# Fitting a nanobody to a bacterial sorting domain

A protein surface that mixes hydrophobic and charged groups poses a chemical problem: a binder must cover the nonpolar side chains without leaving their polar neighbours stripped of water and unpaired. The target here, a secretion system C-terminal sorting domain-containing protein from Flavobacteriaceae, presented such a surface, with valines and phenylalanines lying among lysines and arginines on its strands. The binder was a nanobody (VHH), whose three variable loops, CDR1 to CDR3, sit on a conserved framework.

Target sequence: MKHLYLVLFFVFSTVVAFGQDAKNSSDIEGLKLYPNPVTSGKIYISTKKNAPKKILIFDVLGNKALETKLIGKELNLSNLDAGVYVIRVFEKDKVATRKLIIK

Starting nanobody: EVQLVESGGRLVRTGGSLRLSCAASGDTVSIMFMGWFRQAPGKEREVVAEINTGSGSTWHADFVKGRFTISRDNAKNTVYLQMNSLKPEDTAVYYCAATLFGPDGRGQYHWGQGTQVTVSS

The predicted pose of the binder on its target:
């Protein structure tokens, strides 16, 4: 019995990576942003809850490039120049942050 | 590594005020956002407020809007949460968080140990 636990624990310690759940507990469940890179001036943002969202986009210097409410899934980015950005998505009381690439 | 140390949590009366502090140390250059989350017993951890460390742009959750204000001391890598008009429902452990990018291009949160805020009737 104890030797079975030791073997299973050793295998788990080589495979199980961890408390990623605690690390991401404030993140938005099921968040997907696609396509990224953005190639056609639009991006789709979906979550498990699909509730109304506030979207903030910042350039690499931290300047706010876009602030908007998003009720559906489609966000128009055609007014933003090509480049690397940071997007923050607020849904209810949770926030998520992703790198965003616009081509 | 980033270390976050919160301070300032204590017992206060309804209607009172309290200021929380969070000092960041270690590899702080890569921090993009700092903020405050809270967790009451039996509830999920929830975001309270955050600040962009580059521009100083802030965001506050609707349930604290007008009562709590996040701010930052640029010289010290320290963020503050000024909490006014406190209510019993604000009772929680308050956590400081820093957002960095991980290797997968997703934001990763680093957490402090938490500071207890208790608001009595």
């Amino acid at each position: 019995m104890k030797h079975l636990y030791l073997v299973l624990f050793f295998v788990f310690s080589t495979v199980v990576a961890f408390g990623q759940d605690a690390k991401n507990s404030s993140d938005i469940e099921g968040l997907k942003l696609y396509p990224n890179p953005v190639t056609s001036g639009k991006i789709y943002i979906s979550t498990k809850k699909n509730a109304p969202k506030k979207i903030l986009i910042f350039d690499v210097l931290g300047n706010k490039a876009l602030e908007t409410k998003l009720i559906g899934k489609e966000l128009n980015l055609s007014n933003l120049d090509a480049g690397v950005y940071v997007i923050r998505v607020f849904e209810k009381d949770k926030v998520a942050t992703r790198k965003l690439i616009i081509k | 590594e980033v270390q976050l140390v919160e301070s300032g949590g204590r017992l206060v009366r309804t209607g009172g005020s309290l200021r929380l502090s969070c000092a960041a140390s270690g590899d702080t250059v890569s921090i993009m956002f700092m903020g405050w989350f809270r967790q009451a017993p039996g509830k999920e951890r929830e975001v309270v407020a955050e600040i962009n460390t580059g521009s100083g742009s802030t965001w506050h959750a609707d349930f604290v809007k007008g009562r709590f204000t996040i701010s930052r001391d640029n010289a010290k890598n320290t963020v503050y949460l000024q909490m006014n008009s406190l209510k019993p429902e604000d009772t929680a452990v308050y956590y400081c968080a820093a957002t960095l990018f991980g290797p997968d291009g997703r934001g990763q949160y680093h957490w402090g140990q938490g500071t207890q805020v208790t608001v009595s009737s």

Residues were numbered sequentially along each chain, without an antibody numbering scheme. In each round, a script applied mutations to the best design so far. All structures and binding effects were predicted by computer, and none was measured in an experiment.

## The loops against the target's strands

Round 1 made G107A in CDR3, and computed binding went down. The binder's G107 had formed a backbone-to-backbone hydrogen bond with target T97, whereas the alanine variant could not be placed reliably on the target. Glycine permits close approach and unusual backbone angles, so even a methyl group may have disturbed this pairing. Glycine was retained.

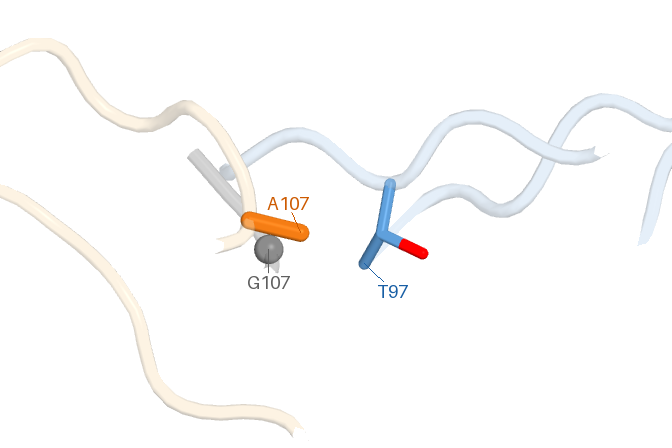
G107A beside target T97, with the old side chain in gray, the new one in orange and target residues in blue. Only one of the repeated predictions is pictured each time, with dashes for its possible hydrogen bonds; some don't hold up in repeat predictions, and the text doesn't count them.

Round 2 combined S55H in CDR2 with Y109L in CDR3, and the variant was predicted to bind worse. The serine had rested against target G62 and hydrogen-bonded to its backbone, while the tyrosine had touched target V95. No dependable model of the new complex emerged. Histidine may have been too bulky, or leucine too short, but the effects could not be separated, and both mutations were dropped.

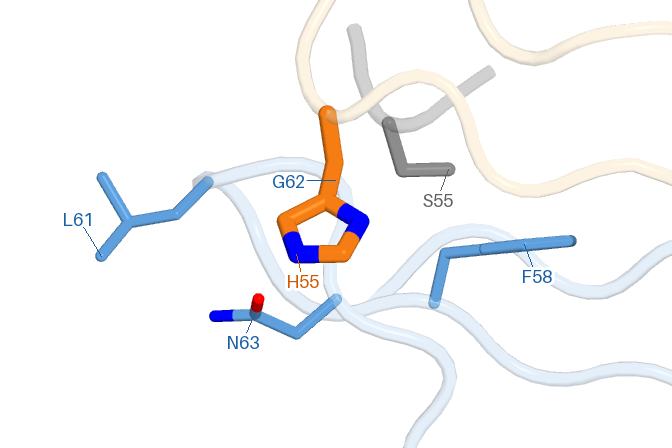
S55H with target F58, L61, G62 and N63.

In round 3, Q108Y in CDR3 left computed binding about the same. Neither glutamine nor tyrosine kept up a contact with the target, which probably explained why the added ring mattered so little. Elsewhere, the binder's framework residue E46 came against target D93 without evident benefit. The starting sequence remained the best design so far.

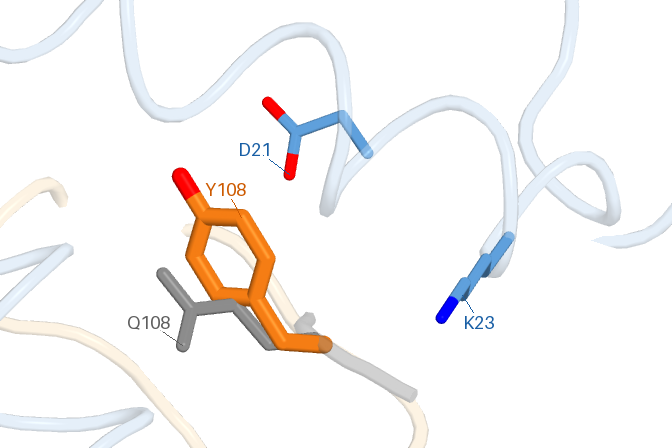
Q108Y with target D21 and K23.

Round 4 paired N52P in CDR2 with G105R in CDR3 and gave a predicted loss. The asparagine had lain against target F58 and G62, and the glycine's backbone had hydrogen-bonded to that of target K99. The variant's placement was too uncertain to assign new contacts. Proline restricts the backbone, and arginine would have brought positive charge toward an already basic strand, so either could have been responsible. Neither was kept.

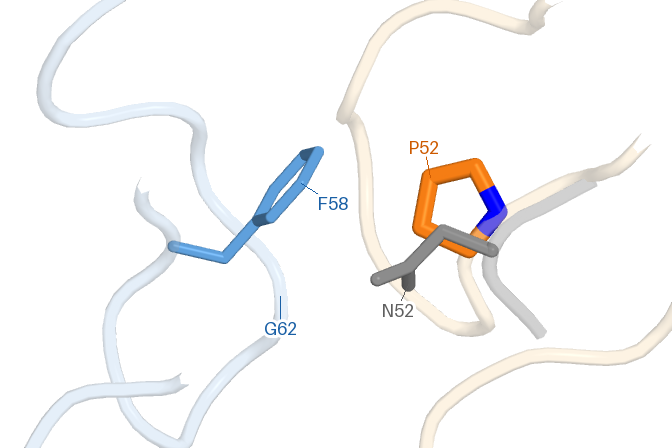
N52P with target F58 and G62.

## Side chains around target V86

Round 5 introduced F101L in CDR3, and the design was predicted to bind more tightly. Phenylalanine had contacted target V86, T97, R98 and K99, while leucine touched only K99, whose long hydrocarbon stem can support a nonpolar neighbour. The reduced contact did not itself explain the gain, although the smaller side chain may have fitted with less strain. This variant became the best design so far.

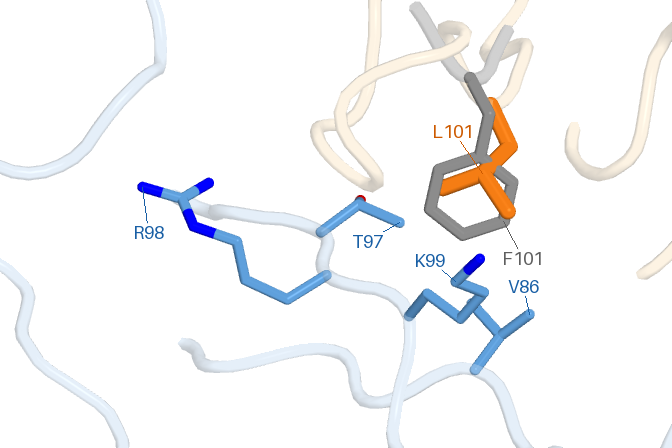
F101L with target V86, T97, R98 and K99.

Round 6 added M32F in CDR1, which was inferior by the score. Both methionine and phenylalanine lay against target V86, so no lost partner accounted for the result. A rigid ring may have adapted to the available space less well than a flexible chain. Methionine stayed.

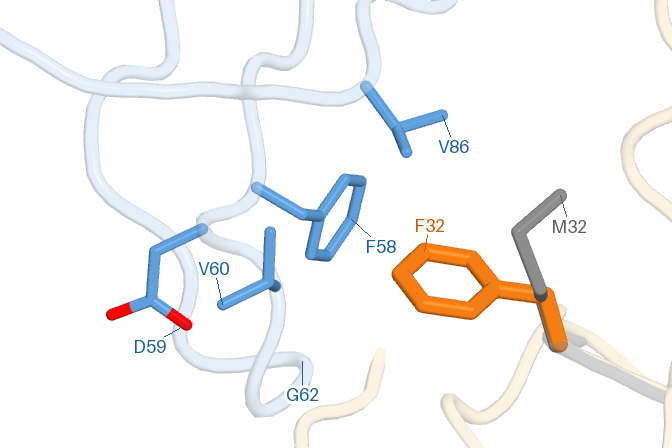
M32F with target F58, D59, V60, G62 and V86, the old binder overlaid on the new pose.

## CDR2 and the CDR3 backbone

Round 7 made S57T in CDR2 and G107I in CDR3, and the pair was predicted to bind more weakly. Serine had only grazed target F58, G62 and K64, whereas threonine settled against F58. Isoleucine touched target T97 but lacked the backbone hydrogen bond that glycine had made there.

The nanobody also shifted: its V47 moved from target F90 to K94 and V95, its S55 no longer packed against target G62, and its W59 left target L56. Given round 1, replacing glycine was the likelier cause, though this round did not isolate it. Both mutations were discarded.

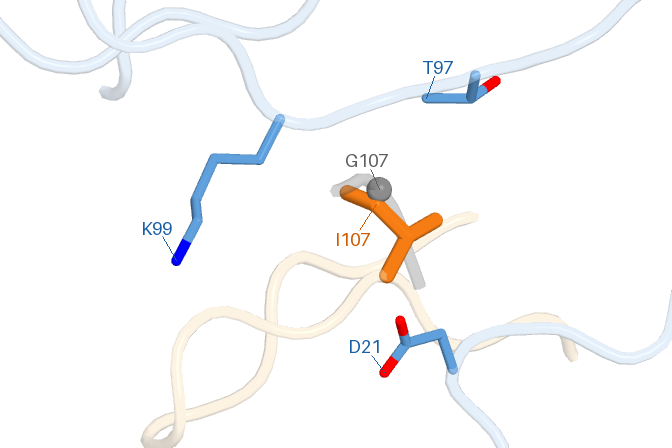
G107I with target D21, T97 and K99.

With N52Y and G54L, both in CDR2, round 8 produced a predicted loss. Tyrosine met the same target residues as asparagine, F58 and G62. Glycine had brushed target L61, and leucine made only glancing contact with V60 and L61. The added bulk apparently found little new surface to bury, and the pair was not carried forward.

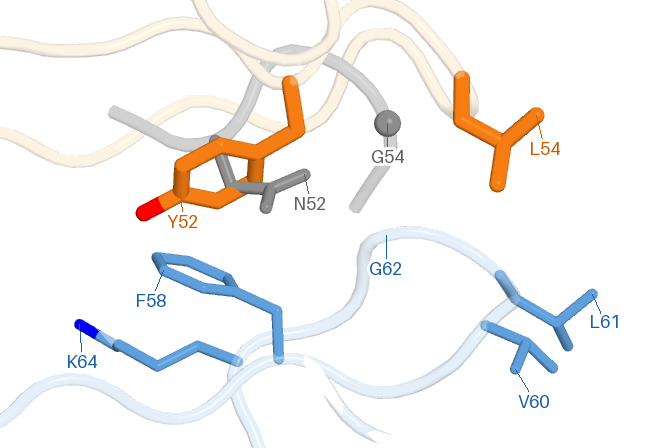
N52Y and G54L with target F58, V60, L61, G62 and K64.

Round 9 tested E50Y in CDR2, and computed binding went down sharply. Glutamate had formed a salt bridge with target R88, and the tyrosine variant had no trustworthy binding geometry. A large neutral ring could not balance arginine's charge and might also have crowded the site. This single mutation suggested that an acid at binder position 50 was important, and glutamate was retained.

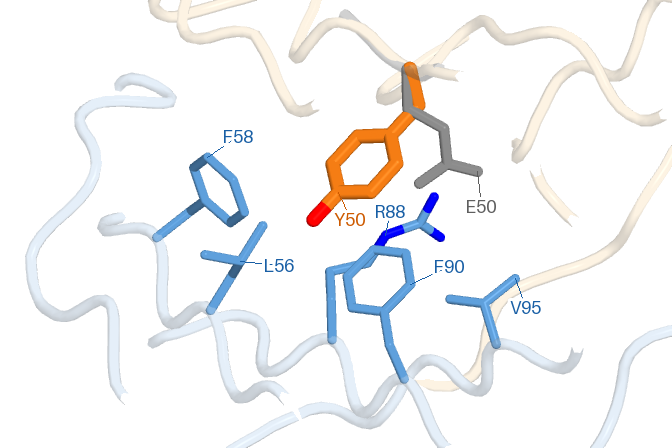
E50Y with target L56, F58, R88, F90 and V95, the variant overlaid on the earlier design's pose.

Round 10 changed adjacent CDR3 residues through G105D and R106G, giving a large predicted loss. The binder's G105 had paired with the backbone of target K99, and its R106 had leaned on target R98 despite their like charges. On charge alone, adding an acid and removing an arginine would have suited this basic strand, yet the complex could no longer be modelled with confidence. Loop shape and packing may have outweighed electrostatics. Both mutations were set aside.

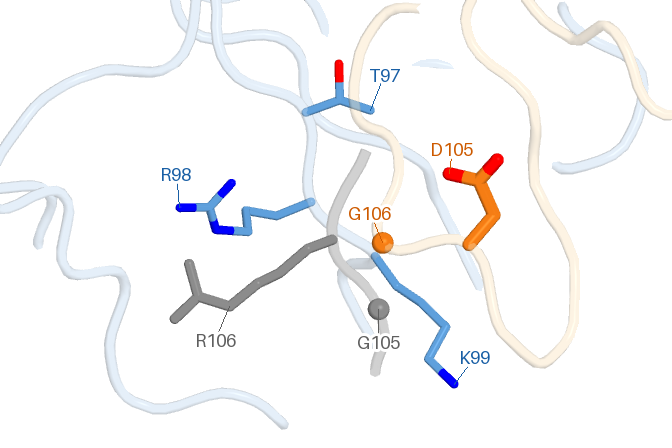
G105D and R106G with target T97, R98 and K99, the variant overlaid on the earlier design's pose.

Round 11 brought together N52W in CDR2 and L101E in CDR3, and the result was inferior by the score. Tryptophan kept asparagine's contacts with target F58 and G62 and also reached V86, while the binder's M32 lost its hold on that valine. Glutamate gave up leucine's contact with target K99 and found no lasting partner, despite the opposite charges. Either change might have done the damage, and neither was kept.

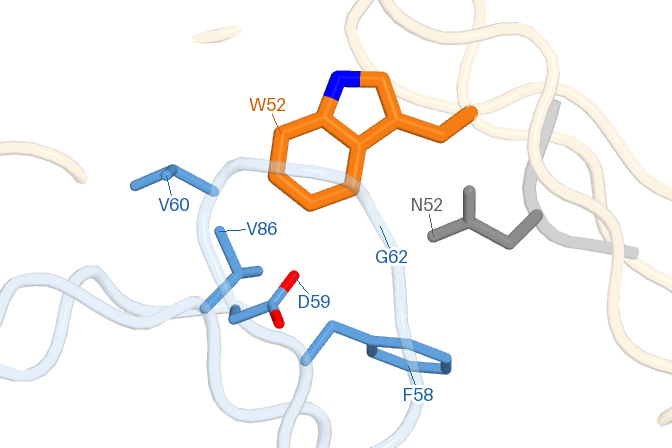
N52W with target F58, D59, V60, G62 and V86.

Round 12 introduced E50D and G54R in CDR2, and computed binding went up sharply. Aspartate preserved the salt bridge to target R88 with a side chain one methylene shorter. Where glycine had merely skimmed target L61, arginine donated a hydrogen bond to the backbone of target V60. The framework also gained contacts: the backbone of binder R45 hydrogen-bonded to target K94, and binder V47 met target V95.

The shorter acid may have let the framework sit closer, while arginine's reach may have secured the loop, but neither mutation could be credited alone. Both joined F101L in the best design so far.

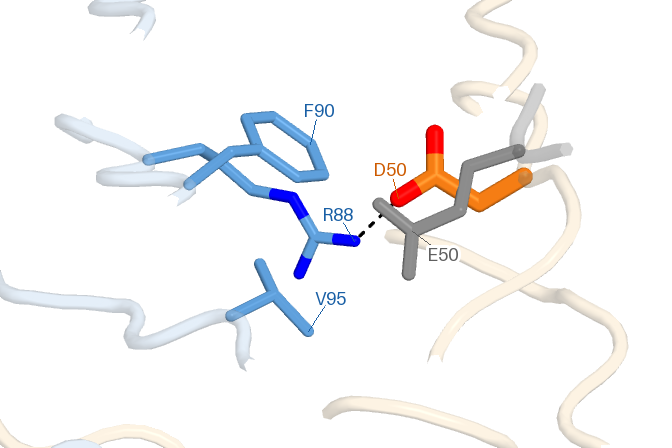
E50D with target R88, F90 and V95.

## The aromatic contacts and their neighbours

In round 13, F33W in CDR1 was predicted to bind worse. Tryptophan covered target F58, V86 and R88, just as phenylalanine had. However, binder M32 lost contact with target V86, and binder N52 with target F58. The larger ring seemed to displace its neighbours without finding a new partner, so phenylalanine stayed.

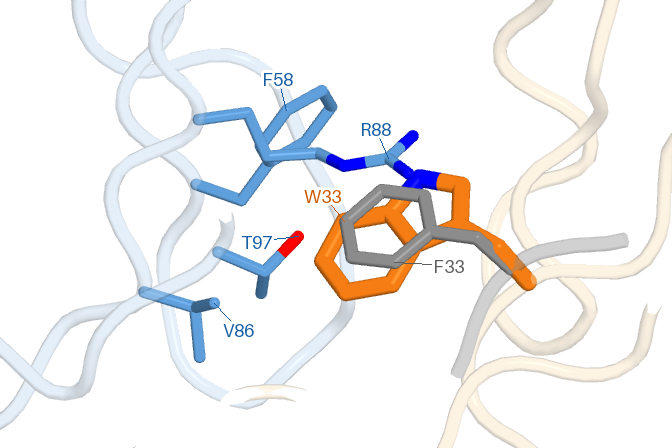
F33W with target F58, V86, R88 and T97.

Round 14 combined W59Q in CDR2 with G107L in CDR3 and was far inferior by the score. Tryptophan had spanned target L56 and F90. Glutamine kept F90 and hydrogen-bonded to target K54, but no longer covered L56. Leucine lay against target T97 and R98, without glycine's backbone bond to T97.

Nearby, binder L101 lost target K99, and the backbone of binder G105 still bonded to that lysine but no longer to its main chain. Binder E44 moved away from the like charge of target D93 and touched K94, while binder F63 reached D93. These gains apparently could not offset the lost hydrophobic cover and backbone pairing. Neither mutation was retained.

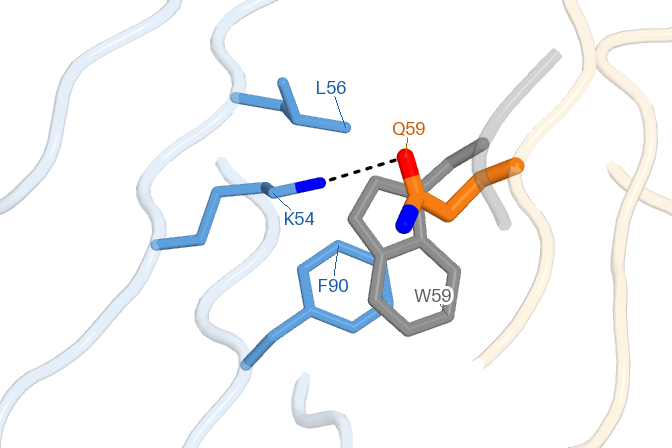
W59Q with target K54, L56 and F90.

Round 15 made M32I in CDR1 and R106K in CDR3, with predicted binding essentially unchanged. Isoleucine took over methionine's contact with target V86. Lysine, like arginine, rested against target R98 and held a positive charge close to it. Similar chemistry plausibly gave a similar result, although opposing effects could have cancelled. The best design so far kept M32 and R106.

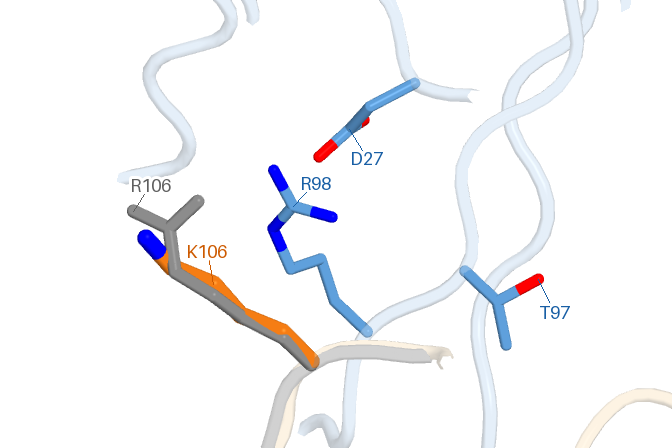
R106K with target D27, T97 and R98.

## The target loop around G62

Round 16 applied N52T and S55A in CDR2, and the variant was predicted to bind more weakly. In the best design so far, both asparagine and serine hydrogen-bonded to the backbone of target G62. Threonine still touched target F58 and G62, and alanine touched G62 and N63, but neither made that bond. Binder R54 also lost its bond to target V60, while binder L101 gained contact with target R98. Packing alone seemed a poor substitute for polar bonds to this loop, and the pair was dropped.

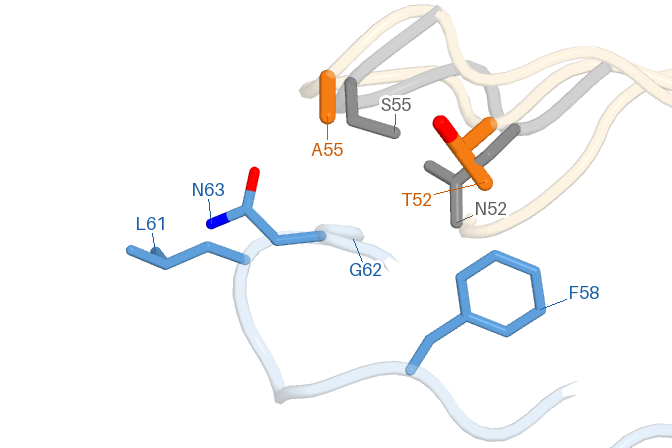
N52T and S55A with target F58, L61, G62 and N63.

## The interface as a whole

The best design overall came from round 12 and carried E50D, G54R and F101L. It was predicted to bind far better than the starting nanobody, with moderate confidence in the modelled interface.

Final nanobody: EVQLVESGGRLVRTGGSLRLSCAASGDTVSIMFMGWFRQAPGKEREVVADINTRSGSTWHADFVKGRFTISRDNAKNTVYLQMNSLKPEDTAVYYCAATLLGPDGRGQYHWGQGTQVTVSS

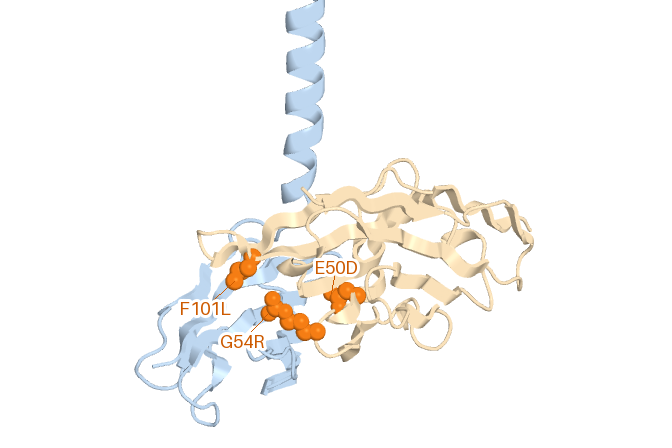
The whole final complex, with the target in pale blue, the binder in pale orange and side chains that differ from the start as orange spheres.

Against this target, the predictions favored an acid at binder position 50, opposite target R88, with aspartate doing best in the company of R54. Along the target loop from V60 to G62, they favored side chains able to hydrogen-bond to backbone, as binder N52, R54 and S55 did. Along the target strand from T97 to K99, they favored backbone pairing through binder G105 and G107, though only position 107 was tested alone. Binder Y109 also hydrogen-bonded to target T97 in the final model, and framework residues 44 to 47 lay along target D93 to V95.

The preferred hydrophobic side chains on the binder were matched in size to their sites: methionine or perhaps isoleucine at 32 against target V86, phenylalanine at 33 over F58 and V86, tryptophan at 59 across L56 and F90, and leucine at 101 against K99. The predictions argued against larger rings at binder positions 32 and 33, replacing either strand-pairing glycine, and giving up the acid at 50. Every replacement of N52 also fared worse, though always alongside another mutation. Overall, they favored keeping the salt bridge and backbone hydrogen bonds over adding hydrophobic bulk.